# A minibinder on the helical face of a Photorhabdus ANR family regulator

The binder covers a long helical surface of its target, an ANR family transcriptional regulator from Photorhabdus. A tryptophan and a cysteine lie at one end of this strip, and leucines and arginines are spaced along the rest. The binder, an 82-residue minibinder, lays its third helix against it.

The target sequence, which may be one domain of the protein: MNITHFNFSQRAIQSEKDEKYEIAAILWKKVAEHAKHQVNREWAECRAELNSNRHTLHKRYEELKARTSQRRKEERENRKLATALKTHIDKEEASV

The starting binder: MTKKEELLSKIDNLISGVKSSDILKESSKKEYIKKLKGYKNYAEKTDDDYQLEDGDELTEIVIKKVIVIALEIKVEEKENAN

Predicted starting complex, target first:
Amino acid sequence: MNITHFNFSQRAIQSEKDEKYEIAAILWKKVAEHAKHQVNREWAECRAELNSNRHTLHKRYEELKARTSQRRKEERENRKLATALKTHIDKEEASV
Amino acid sequence: MTKKEELLSKIDNLISGVKSSDILKESSKKEYIKKLKGYKNYAEKTDDDYQLEDGDELTEIVIKKVIVIALEIKVEEKENAN
Repeated sequence: MNITHFNFSQRAIQSEKDEKYEIAAILWKKVAEHAKHQVNREWAECRAELNSNRHTLHKRYEELKARTSQRRKEERENRKLATALKTHIDKEEASV
Repeated sequence: MTKKEELLSKIDNLISGVKSSDILKESSKKEYIKKLKGYKNYAEKTDDDYQLEDGDELTEIVIKKVIVIALEIKVEEKENAN
């Protein structure tokens, strides 16, 4: 194992620990490119694929969470508006 | 075959493969089986939890979680076989 292969693998492992899966996937691809033996290359390629899927999963989950949160925020704001409008109408009817 | 049927079949195949593995550590087997059974239970309860848009996206997230577990198993098997 050469120094370049070792450095990429250590950074890839650290990126996984930091949950930076897109970076980890890139680094595992670099590990595969510098692997001397086919077994080590295939292992690194599989690990790159794993981290790419982890990134996609995390991204899709954050998108769903953000959209759900935004929809709930809009529903709450609409309820506040409806309440304020009803209060205004009730006050107008009481004055007339 | 529906997405639900495909997901259930993939989960069952993964559970069977994990149980029969000579390569995986026993602690890893227990953890993979626990996670896979959890996702199987979710998939089986689709009719009770079915939502228009959000339910469909949650099902896609579960499918991706199962894919990730399958890849984790594959990585561990290659690591242990070396």

All structures and effects on binding described here are computed, and none has been measured. Each mutant is made from the current lead, meaning the best design so far, and is compared with it. Swaps always refer to binder residues.

## The middle and C-terminal end of helix 3

V68E is predicted to be severely damaging. In the starting design, binder V68 rests against target N53 and R54, near the middle of the interface, but the mutant has no reliable bound arrangement. Although glutamate can pair with arginine, the likely problem is that a longer, charged side chain has to fit a site suited to a compact, nonpolar one.

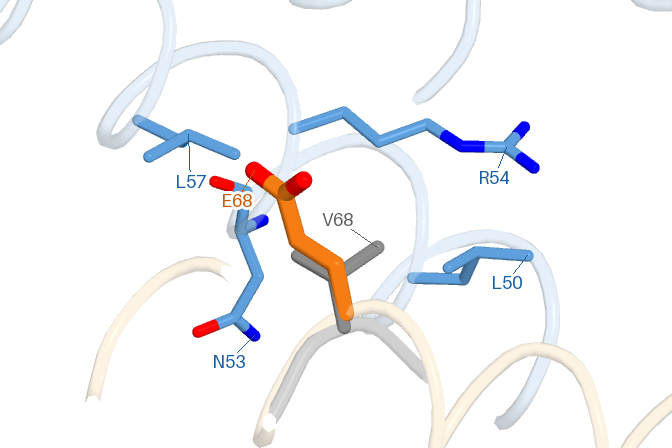
V68E laid onto the earlier pose, with the old side chain gray, the new one orange, and target L50, N53, R54 and L57 blue. Each close-up shows one of several predicted models, with close polar atoms joined by dashes; the description keeps to bonds found in a majority of the models.

V75W is also expected to hurt badly. The valine sits against target C46 and R47, and with tryptophan there the binder cannot be placed with confidence. An indole ring may simply be too large for the space between the helices.

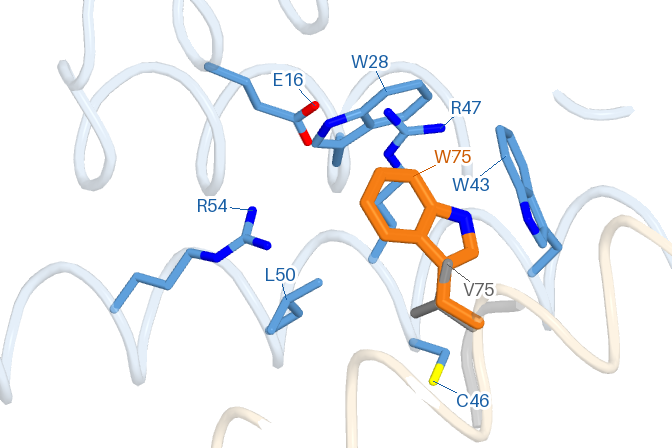
V75W overlaid on the earlier pose, with target residues including W43, C46, R47 and L50.

The calculation strongly disfavors K74E. Binder K74 lies against target C46, and reversing its charge leaves no dependable model of the complex. The lysine has no salt bridge to the target to lose, so its contacts do not explain the size of the effect. The starting design remains the current lead.

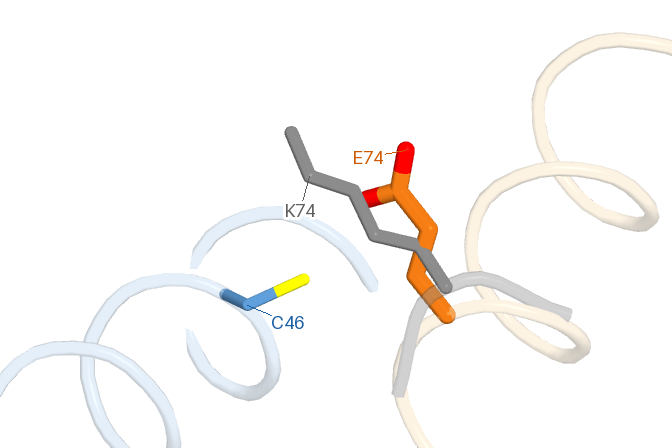
K74E laid onto the earlier pose beside target C46.

## The N-terminal turns and the center of the helix

E53D is predicted to be helpful, and this mutant becomes the current lead. Binder E53 only grazes target R67, and the shorter aspartate keeps the charge while making no lasting contact with the target. Elsewhere, binder K64 loses touch with target T56. These changes offer no clear reason for the gain.

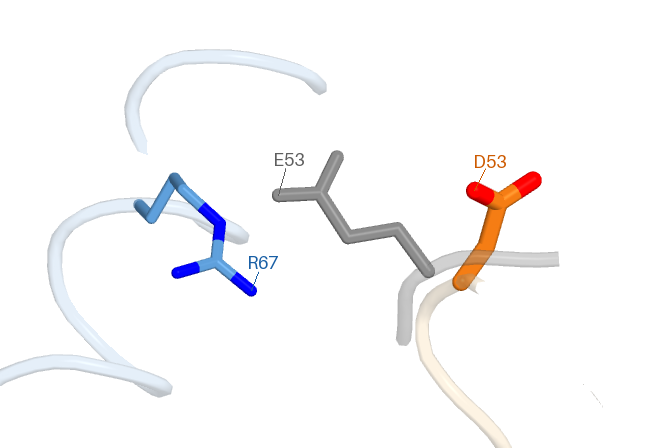
E53D shown with target R67.

D48I/V68L is computed to be highly unfavorable. Binder D48 is a loop residue with no stable target contact, whereas V68 meets target N53 and R54, and the double mutant has no trustworthy pose. Leucine preserves the nonpolar character of position 68 but changes its length and branching. A tight fit there could explain the result, though the loop swap may also contribute.

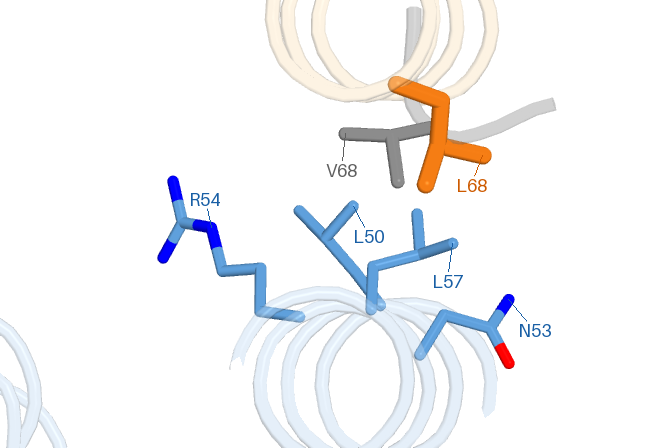
V68L among target L50, N53, R54 and L57.

D54Q/V68D is predicted to be very harmful. It removes the charge that binder D54 uses to pair with target R71 and puts a carboxylate in place of the central valine. No convincing complex emerges. The swaps cannot be judged separately, but every mutant that replaces V68 fares much worse, which suggests that both its shape and its lack of charge matter.

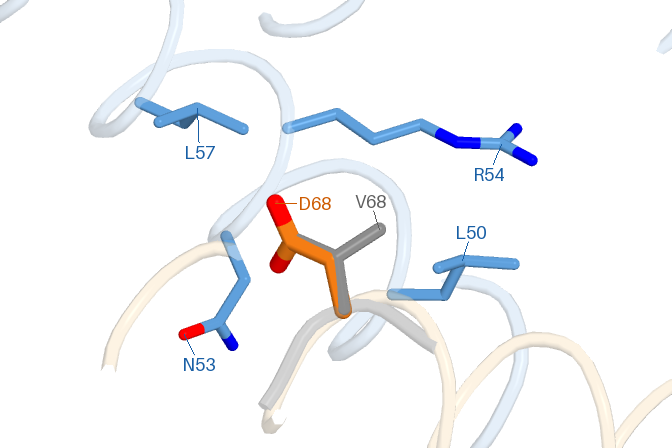
V68D overlaid on the earlier pose near target L50, N53, R54 and L57.

Y50T/K64L is predicted to be advantageous, and both swaps join E53D in the current lead. Binder Y50 has no persistent target contact, while the new threonine reaches target R71. At binder position 64, lysine touches target L57, and leucine touches both T56 and L57. Leucine also removes a positive charge that lies close to target R60 in the starting design, so it plausibly suits this patch better.

Other contacts rearrange as well. Binder D54 gains packing against target L64 and a salt bridge to target R67, and binder V75 gains a backbone hydrogen bond to target W43 while leaving target L50. The salt bridges from binder E57 to target R67 and from binder E60 to target R60 disappear. Neither swap is tested alone, so the credit belongs to the pair.

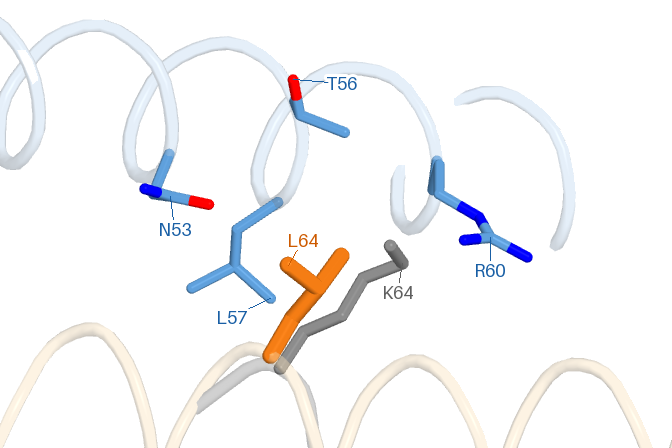
K64L facing target N53, T56, L57 and R60.

L58A is expected to help and is carried forward into the current lead. Binder L58 packs against target L64, which the alanine hardly reaches. Reduced contact does not itself explain an improvement. Alanine's strong preference for helices, or the room it leaves its neighbors, might play a part.

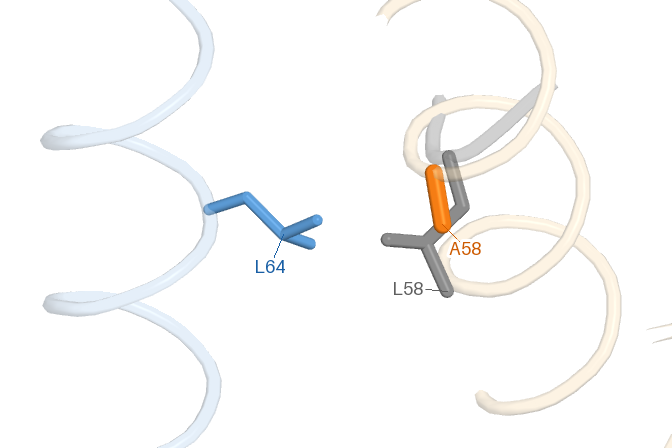
L58A beside target L64.

## Along the target's tryptophan, leucines and arginines

E79I is predicted to be harmless but brings no clear gain, so it is not kept. Glutamate and isoleucine both lie against target W43, at the C-terminal end of the binder helix. A more hydrophobic partner for that ring appears to add little here.

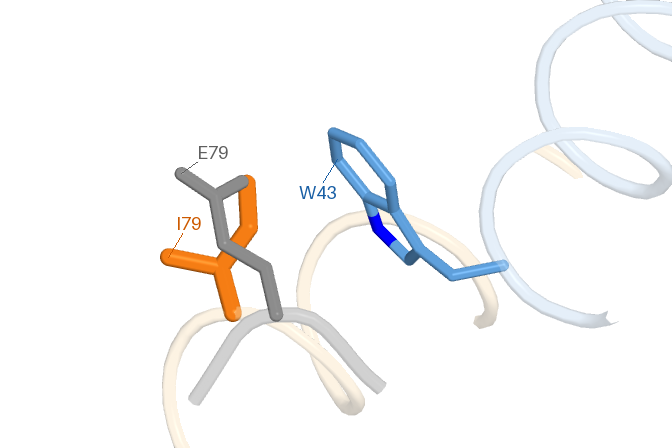
E79I next to target W43.

L64F is disfavored by the calculation, and the current lead keeps its leucine. Either side chain at binder position 64 contacts target T56, L57 and R60. Since the partners are unchanged, the difference may be one of fit, with a broad, rigid ring settling among them less well than leucine.

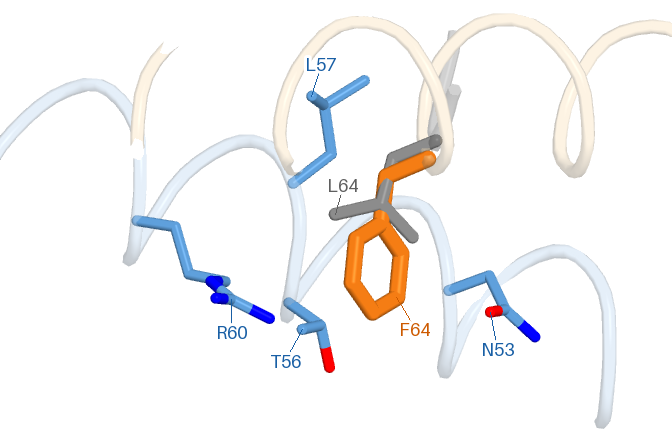
Binder swap L64F with target N53, T56, L57 and R60.

E72I is expected to hurt. Binder E72 packs against target L50 and R54 and forms a salt bridge with that arginine, whereas isoleucine retains only the L50 contact. The binder also shifts on the target: its D54 loses target L64 and R67, and its E57 loses a salt bridge to target R60. The charge pair at position 72 may therefore help hold the whole helix in place.

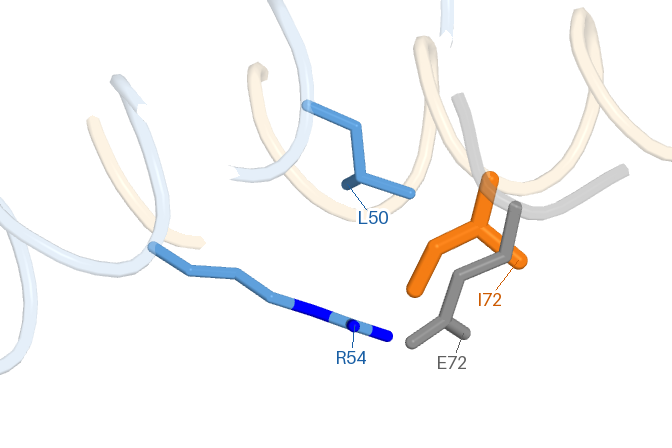
E72I alongside target L50 and R54.

For E57L, the predicted effect is severely damaging. In the current lead, binder E57 pairs with target R60 and rests against target L64, but the mutant cannot be positioned reliably. Glutamate can offer its methylene groups to a leucine and its carboxylate to an arginine. The new side chain can supply only the nonpolar part, which probably accounts for the loss.

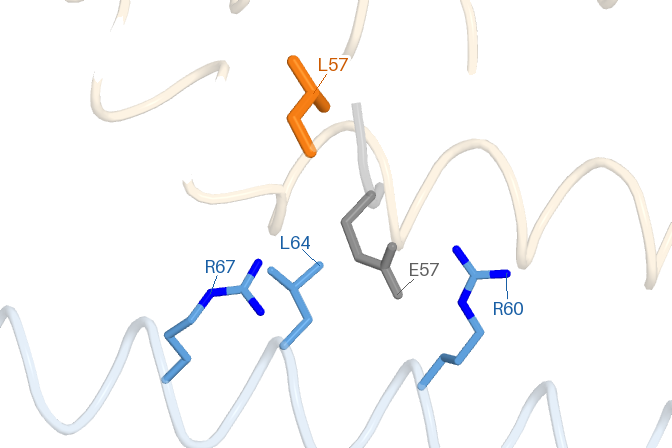
E57L laid onto the earlier pose with target R60, L64 and R67.

I61L is predicted to be tolerated, with too little change to displace the current lead. Isoleucine touches target R60, Y61 and L64, while leucine keeps R60 and Y61 and trades target L64 for L57. This stretch seems to have enough nonpolar surface to accept either branching pattern.

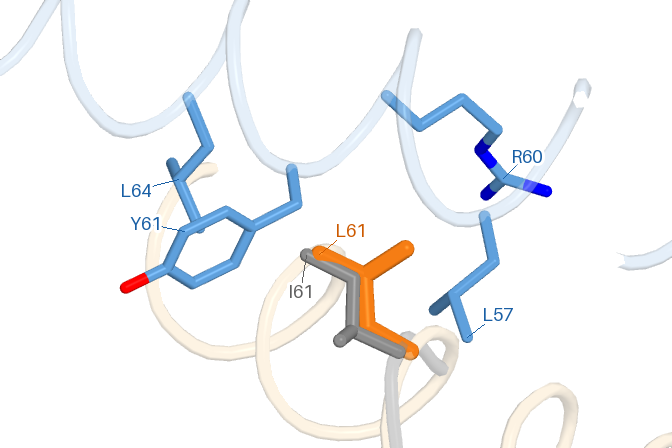
I61L among target L57, R60, Y61 and L64.

The calculation heavily disfavors L64Y/K74D. Binder L64 covers target T56, L57 and R60, and binder K74 meets target C46. With both replaced, the bound arrangement becomes uncertain. Either swap could be responsible, since an aromatic ring at 64 and an acid at 74 are each unfavorable in the related single mutants L64F and K74E.

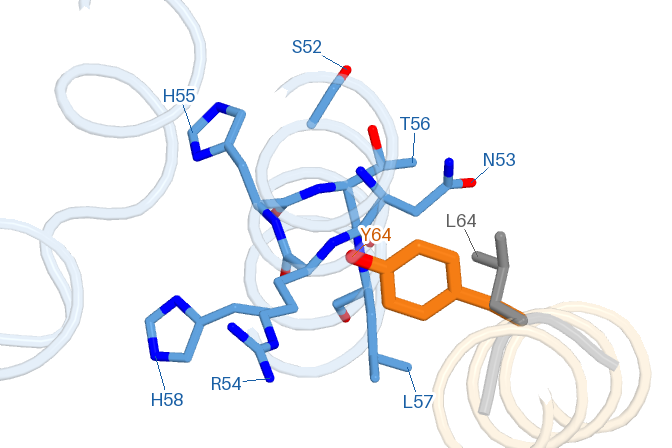
Binder swap L64Y overlaid on the earlier pose, with target residues including N53, T56 and L57.

L71K/E72W is computed to be very unfavorable. Binder L71 lies across target E49, L50 and N53, next to the salt bridge between binder E72 and target R54, and the mutant yields no credible pose. Lysine brings a charge into a packed position, while tryptophan adds bulk and cannot form the salt bridge. Both are plausible costs, but their shares are unknown.

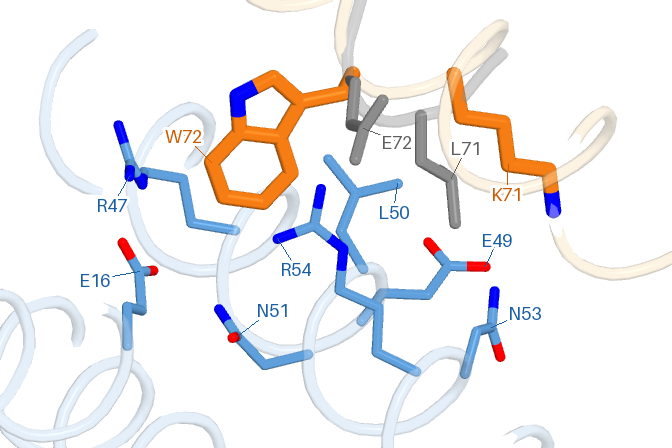
L71K/E72W with target residues including E49, L50, N53 and R54.

## The edges of the interface

D54E is predicted to be neutral and is not adopted. Binder D54 touches target L64 and pairs with target R67 and R71. The longer glutamate packs against target L64, T68 and R71 but keeps only the R71 salt bridge. Binder D48 also comes near the like-charged target E75, and binder I61 loses contact with target Y61. The added packing may roughly offset these costs.

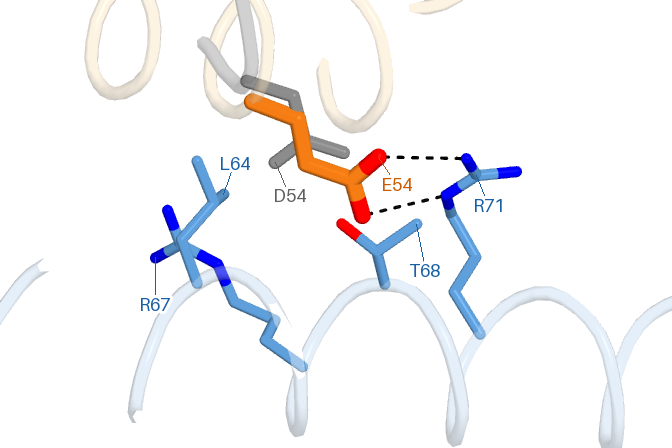
D54E near target L64, R67, T68 and R71.

D54N/I67T makes little computed difference, and the current lead stands. Asparagine still rests on target L64, with a hydrogen bond to target R67 in place of the salt bridges. Binder position 67 only brushes target N53 as either isoleucine or threonine. Unless the swaps compensate for each other, position 54 seems able to do without a negative charge.

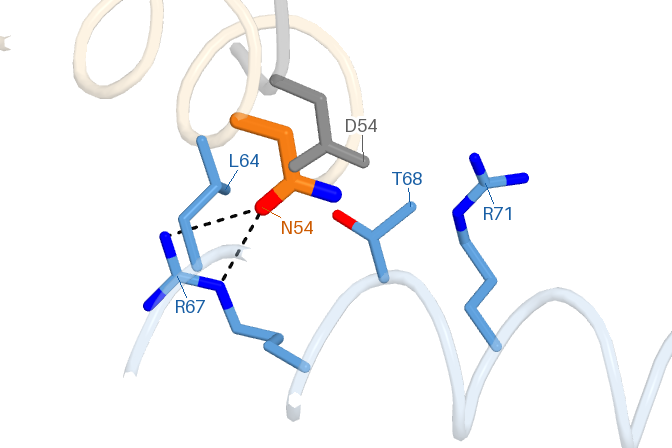
D54N shown with target L64, R67, T68 and R71.

K78Q is predicted to be harmless, without enough benefit to be kept. Lysine and glutamine both lean on target W43. The contact probably depends more on the aliphatic stem they share than on the lysine's charge.

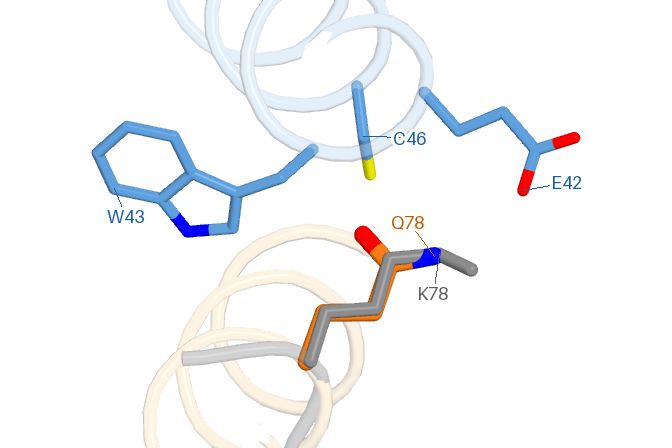
K78Q beside target E42, W43 and C46.

## The whole interface

The best design overall carries Y50T/E53D/L58A/K64L. The calculation strongly favors it over the starting design, and its interface is predicted with confidence.

Its sequence: MTKKEELLSKIDNLISGVKSSDILKESSKKEYIKKLKGYKNYAEKTDDDTQLDDGDEATEIVILKVIVIALEIKVEEKENAN

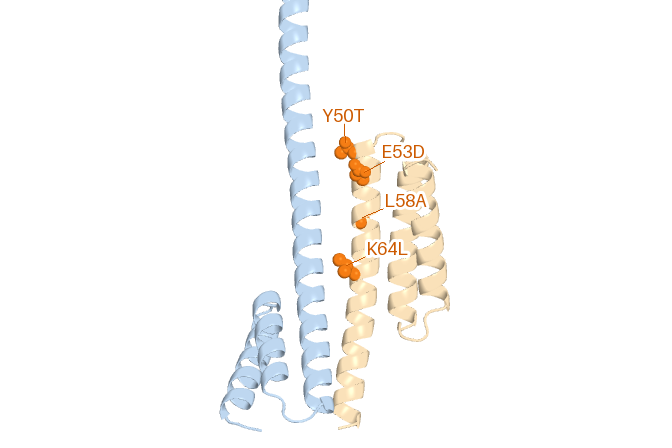
The whole final complex, with the target pale blue, the binder pale orange, and side chains that differ from the start as orange spheres.

The predictions favor a helix that runs from target W43 to R71 with aliphatic side chains along its center. On the binder, that means isoleucine or leucine at 61, leucine at 64 and 71, and compact valines at 68 and 75. They disfavor an aromatic ring at 64 or 75 and an acid at 68. Leucine at 68 and lysine at 71 are also suspect, although each appears only in a double mutant.

Beside this center, the predictions favor acids that meet the target's arginines: binder E57 at target R60, and binder E72 at target R54. Hydrophobic replacements at either position are expected to hurt. Binder K74, against target C46, is best kept from becoming acidic.

The ends allow more freedom. Binder position 54 accepts aspartate, glutamate or, alongside I67T, asparagine, and the smaller side chains D53 and A58 are favored nearby, as is T50 when paired with leucine at 64. Over target W43, the predictions accept lysine or glutamine at binder position 78 and glutamate or isoleucine at 79, all of which keep contact with the tryptophan.